The starting design was a nanobody set against an ATPase from a Nitrospirota bacterium. The interfaces were generated by a model and their effects on binding predicted by scoring them, so neither structures nor outcomes were measured.

Target sequence: MFIRLIAPESLHLGFASAGVECIPVETAQDAWPVIAESIAQPDLAILLIATTIAEPWRAELEQVQASRAFPLILEIPDLAHEPPRGADILSSLMTRFGLKV

Starting nanobody: QVQLVESGGGLVQAGGSLRLSCGASGTTISIYVMGWYRQASGKQRELVASIASGDVILYADSVKGRFTISRDNAKNTVYLQMNSLKPEDTAVYYCKASRIVNGRAISYWGQGTQVTVSS

Folding the sequences together gives this model.
């Protein structure tokens, strides 16, 4: 089981350091094939998507989540100035949803 | 070299049906997210339908219930069955294959096939 992030490259550093597989996507228009490939992966536990990438696809993501137990799909907020460290975001998400490392 | 070739486009009356085919060579389509996109004159290219491994299928709202994407891995071909066609469906239809390789998305496009729906 692994964790993947779909986000602009600027958000990758802290997540990559925490062992998250990061796939660069710079525009939401191009995101769907990457999202669909990720959802089809049998060993993906968590799919993290930057909010700006996920926004046009929320209805579709919601439909997929209703029909599948995995992956858990979570949005990562897009911060306008300093991006938070990815490891801190990942740790906060694990605590909030009761997930263990 | 990966090549995608669309076929099955043409002129059809409103209410009619067409089946588009996208044949692939140089790879096997089962490892790709396959998609149909369309571009009407003066408009941006938009996703119509996609199919990934397993049951991961998406349709644009404008075509739900009328269009069906499918694939035949043995023939290395993806299909778009288009029923109840409307003049608004008139566009060039493109096949796209996408996958992630070494942490990056790669894509291949077909040349497009014209679909024209007359009222």

Residues are numbered sequentially along each chain, not by an antibody scheme. The nanobody lay across the target helix that includes Trp32 through Ala40. Its CDR1 residue Val33 rested on Pro33, Ala36 and Glu37, and framework Leu47 met Trp32 and Trp57. From CDR2, Ser50 hydrogen-bonded to Trp32, while Ala52, Val56 and Leu58 packed along the helix, Leu58 also reaching Glu60. From CDR3, Ser98 touched Pro33, Ile100 sat between Ile23 and Glu37, and Arg104 lay on Pro24 with a salt bridge to Glu9. This design was the first incumbent, the running best on which each mutant was built and against which it was compared.

The first mutant was S98N, at the CDR3 serine touching the target's Pro33. Predicted binding was essentially unchanged, and the serine stayed. Asparagine kept the proline contact, suggesting room for another small polar residue. Elsewhere the binder's Gly54 gained a backbone hydrogen bond to Arg68 and its Ile100 reached Val34, with no net benefit.

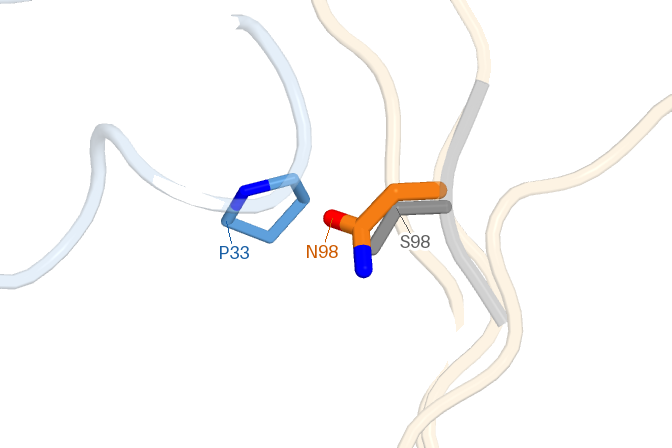
S98N beside the target's Pro33, with the old side chain gray, the new one orange and target residues blue. Each close-up shows one of several predicted models, with close polar atoms joined by dashes; the discussion ignores those that don't recur across predictions.

V56Y placed an aromatic ring in CDR2, where valine had packed against the target's Ile39 and Ala40. The mutant ranked level with the incumbent and was not kept. Tyrosine met Trp32 and Val64 instead, apparently trading one hydrophobic patch for another. The binder's Gln44 also hydrogen-bonded to Gln29, and its Ile100 again reached Val34.

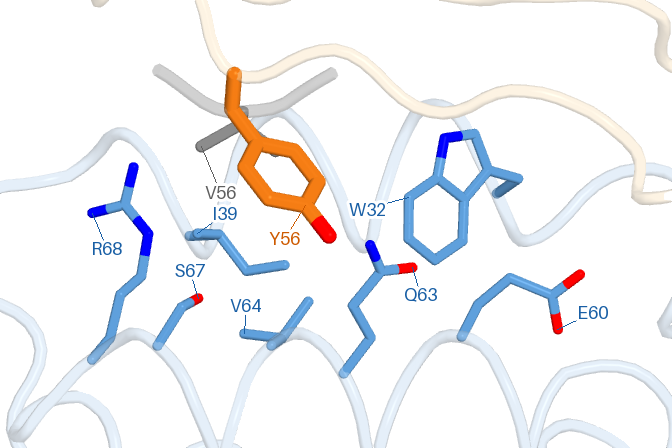
V56Y with target residues including Trp32, Ile39 and Val64.

S50Y/R104F replaced both the CDR2 serine bonded to the target's Trp32 and the CDR3 arginine engaging Glu9 and Pro24. Computed binding fell sharply, and the model could not place the nanobody reliably. Tyrosine may have crowded Trp32, and phenylalanine cannot form a salt bridge, but the pair did not reveal which mattered.

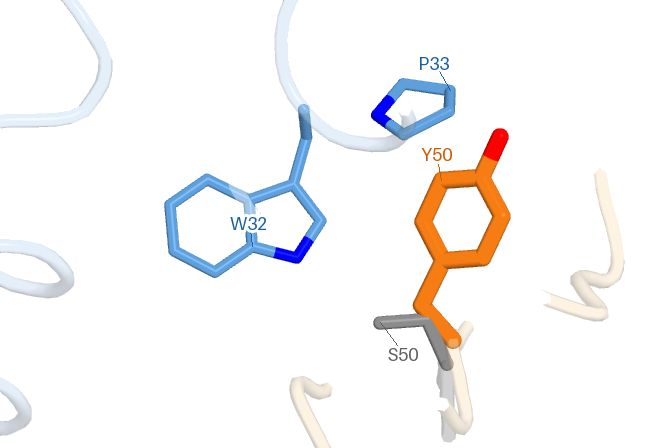
The S50Y mutation of S50Y/R104F, with the target's Trp32 and Pro33.

L58R put a positive charge on the CDR2 position that lay against the target's Trp32 and Glu60. The predicted effect was negative. Arginine still touched Trp32 but lost Glu60 and made no salt bridge. Leucine's compact, nonpolar shape probably suited the tryptophan surface better.

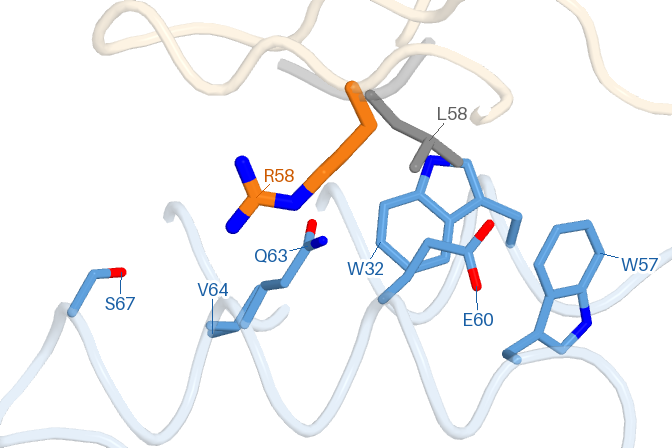
L58R with target residues including Trp32, Trp57 and Glu60.

G103R added a side chain to a CDR3 glycine that only grazed the target strand at Cys22, Ile23 and Pro24. Predicted binding improved, making this mutant the incumbent. Arginine packed against Glu21 and Ile23 without a salt bridge, so its long aliphatic stem probably helped by covering surface that glycine had left bare.

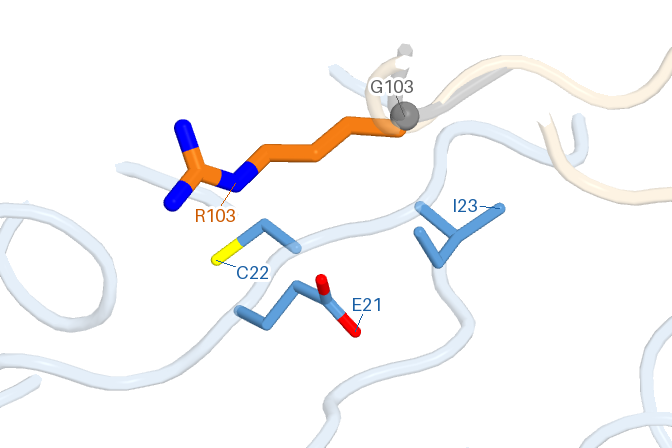
G103R beside the target's Glu21, Cys22 and Ile23.

S98T added a methyl group to the serine on the target's Pro33. Computed binding went up, and threonine was carried forward alongside Arg103. The proline remained its only partner. The methyl plausibly made a snugger fit against the ring while the hydroxyl was preserved.

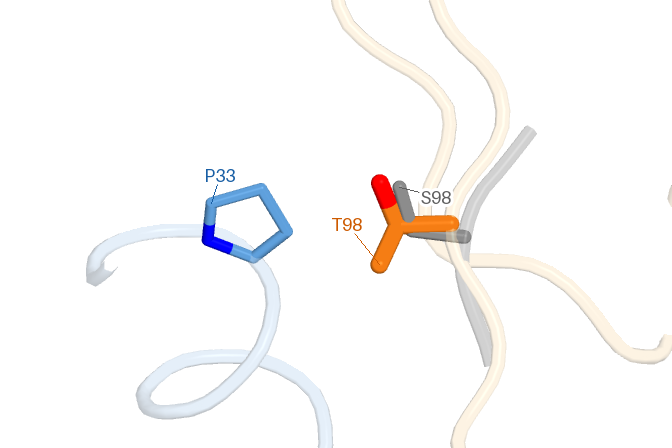
S98T next to the target's Pro33.

S53A removed the hydroxyl from a CDR2 serine that just brushed the target's Ala40. The predicted effect was neutral, so serine remained. Alanine made the same glancing contact, suggesting that the hydroxyl contributed little at this edge.

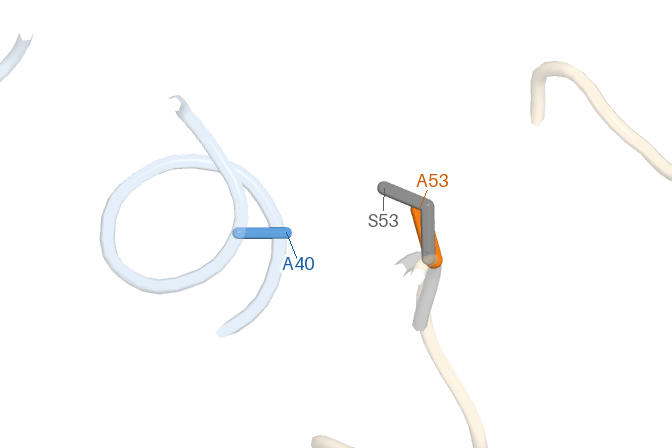
S53A near the target's Ala40.

V33K introduced lysine at the CDR1 valine seated on the target's Pro33, Ala36 and Glu37. This mutant ranked far worse and had no dependable binding pose. Although Glu37 offered an opposite charge, a long charged chain probably could not fit where valine lay close against the helix.

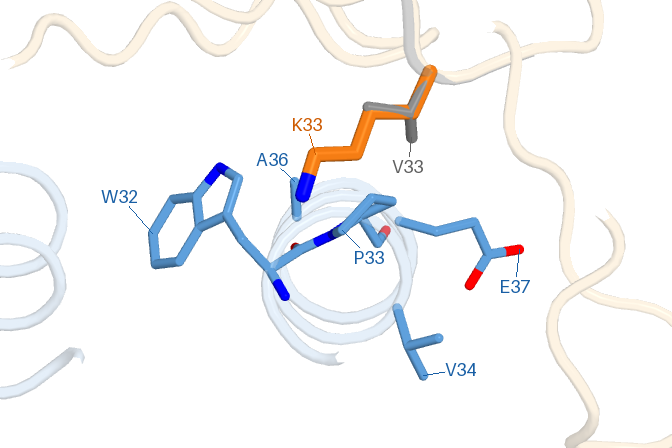
V33K laid onto the earlier design's pose, with the target's Trp32 through Glu37.

A105L enlarged a CDR3 alanine that had only faint contact with the target's Val34. Predicted binding was reduced. Leucine did pack against Val34, but the binder's neighbouring Arg104 lost both its Glu9 salt bridge and its Pro24 contact. The added bulk seemed to shift the loop, costing more than it gained.

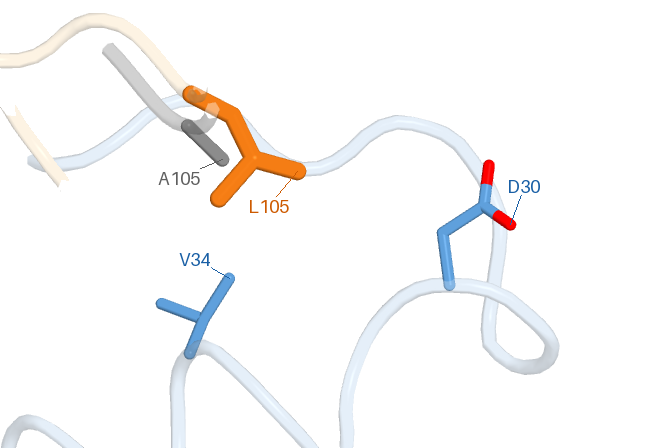
A105L with the target's Asp30 and Val34.

R103L exchanged the CDR3 arginine on the target's Glu21 and Ile23 for an uncharged residue. Computed binding held steady, and arginine was retained. Leucine touched the same residues, supporting the idea that this position benefited from packing more than from charge.

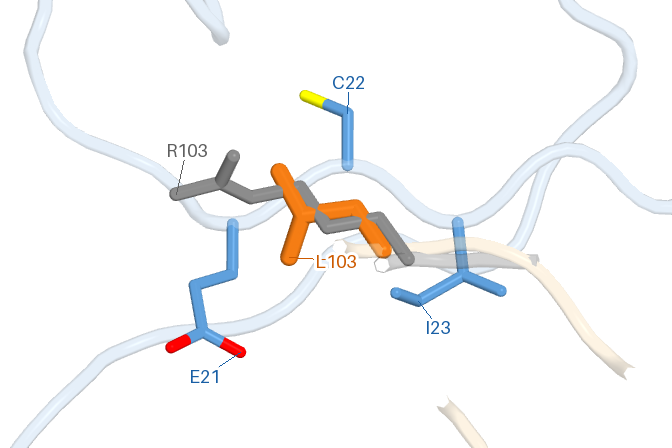
R103L beside the target's Glu21, Cys22 and Ile23.

D55E lengthened a CDR2 aspartate that had no persistent partner on the target. The ranking barely moved, and aspartate stayed. Glutamate found no steady partner either, which probably explained why the extra methylene made no difference.

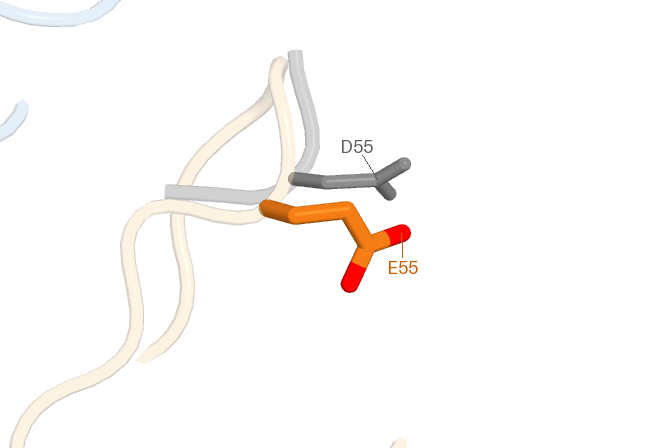
D55E, with no target residue close enough to be drawn.

T98I replaced the hydroxyl of the threonine on the target's Pro33 with an ethyl group. The predicted effect was strongly negative. Isoleucine still touched Pro33, so the contacts did not explain the drop. Since serine, asparagine and threonine were all tolerated, the position may have needed polarity, limited bulk or both.

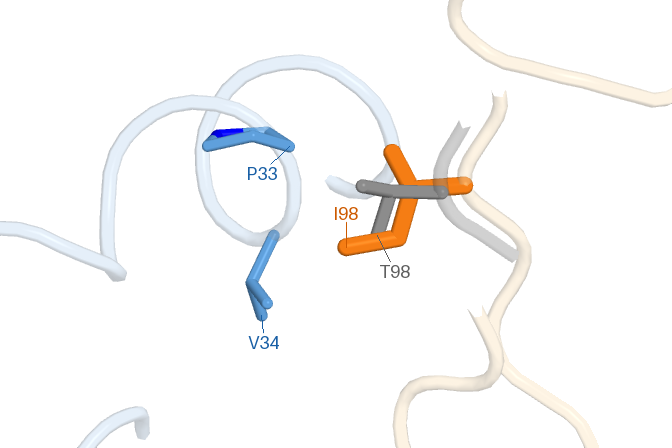
T98I with the target's Pro33 and Val34.

A52K/V56I changed two CDR2 residues, the alanine on the target's Ala36 and the valine that now touched Ala36, Ile39 and Ala40. The double mutant ranked better and became the incumbent. Lysine packed against Ala40, and isoleucine kept the valine's partners. The binder's Asp55 gained a salt bridge to Arg68, while its Ser50 lost the hydrogen bond to Trp32. Fuller coverage of the helix and the new ion pair may have helped, but neither mutation was tried alone.

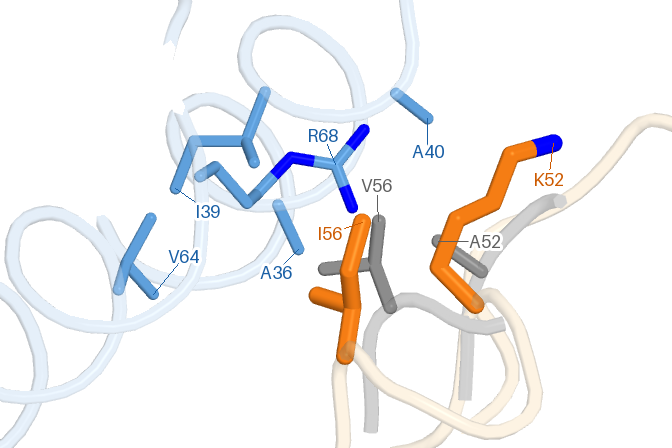
A52K/V56I with the target's Ala36, Ile39, Ala40, Val64 and Arg68.

Y59W enlarged a CDR2 tyrosine that only skimmed the target's Glu60. Computed binding went down. Tryptophan made no lasting target contact. Losing so light a touch hardly explained the result, and the larger ring may instead have disturbed the nanobody locally.

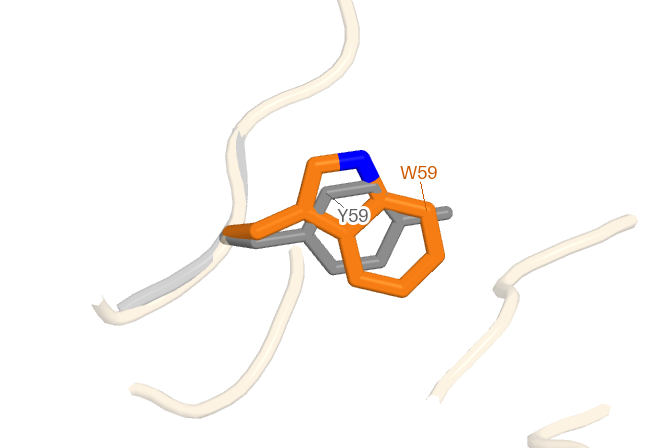
Y59W, with no target residue near enough to be shown.

I100F put an aromatic ring in place of the CDR3 isoleucine, which by now sat among the target's Ile23, Val34 and Glu37. Predicted binding was greatly reduced. Phenylalanine kept those partners and also reached Arg4, but the rigid ring was probably too large for the space between strand and helix.

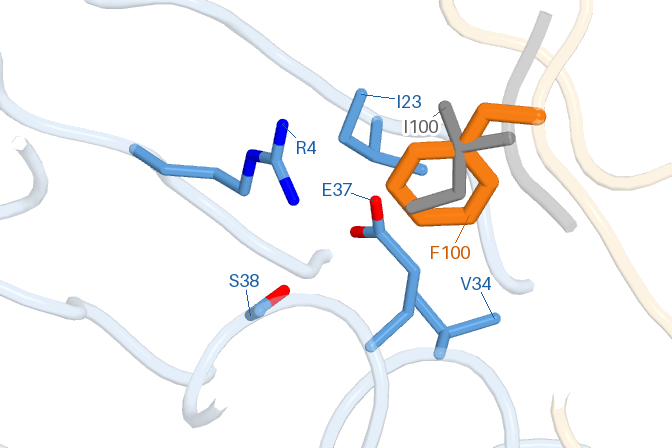
I100F among the target's Arg4, Ile23, Val34, Glu37 and Ser38.

I100V shortened that same isoleucine, against Ile23, Val34 and Glu37, by one carbon. The mutant ranked about even with the incumbent, which was kept. Valine retained only the Glu37 contact, suggesting that this site forgave a little empty space more readily than extra bulk.

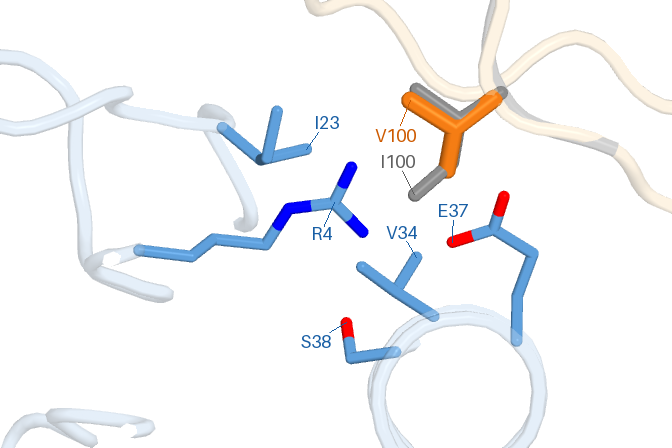
I100V among the target's Arg4, Ile23, Val34, Glu37 and Ser38.

V33R placed arginine at the CDR1 valine resting on the target's Pro33, Ala36 and Glu37. Computed binding dropped steeply, and no credible pose emerged. As with lysine, a long cationic side chain seemed incompatible with this close-fitting site, though size and charge could not be separated.

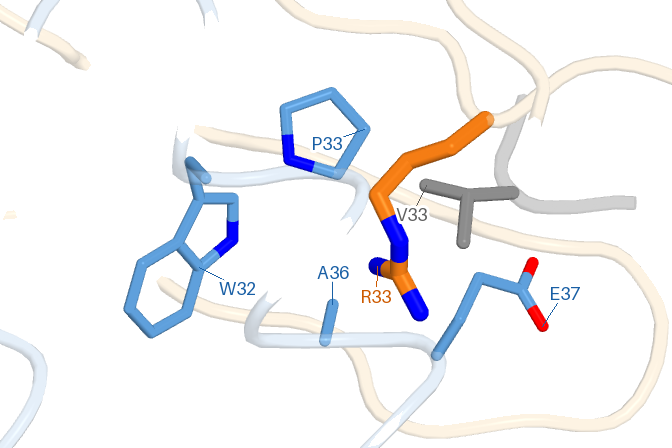
V33R with the target's Trp32, Pro33, Ala36 and Glu37.

The best design overall carried A52K/V56I/S98T/G103R. It ranked far better than the start in predicted binding, and its interface was modelled with confidence.

Final nanobody: QVQLVESGGGLVQAGGSLRLSCGASGTTISIYVMGWYRQASGKQRELVASIKSGDIILYADSVKGRFTISRDNAKNTVYLQMNSLKPEDTAVYYCKATRIVNRRAISYWGQGTQVTVSS

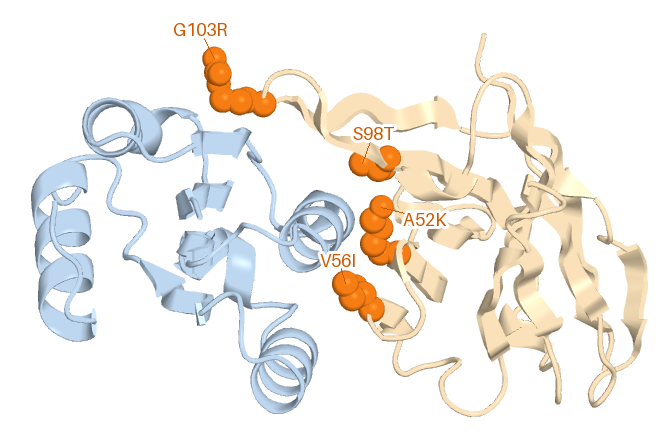
The final complex, with the target pale blue, the binder pale orange and side chains that differ from the start as orange spheres.

For this target, the predictions favored close, mostly nonpolar packing along the helix from Trp32 to Ala40. On the binder, that meant compact valine at 33, leucine at 58 and the unvaried Leu47 against the target's tryptophans, and Lys52 with Ile56 as a pair near the target's Ala40. Threonine was best at 98. Position 100 suited isoleucine or valine, and 103 a side chain long enough to cover the target's Glu21 and Ile23, charged or not. The best model also held salt bridges from the binder's Arg104 to Glu9 and from its Asp55 to Arg68, plus a backbone hydrogen bond from its Arg45 to Gln29, although their separate worth was not established.

The predictions argued against long positive side chains at binder positions 33 and 58, isoleucine at 98, phenylalanine at 100, leucine at 105, tryptophan at 59 and the S50Y/R104F combination. They favored filling unused space with well-fitted side chains, and gave no reward for extra contacts that appeared to crowd the interface or displace existing ones.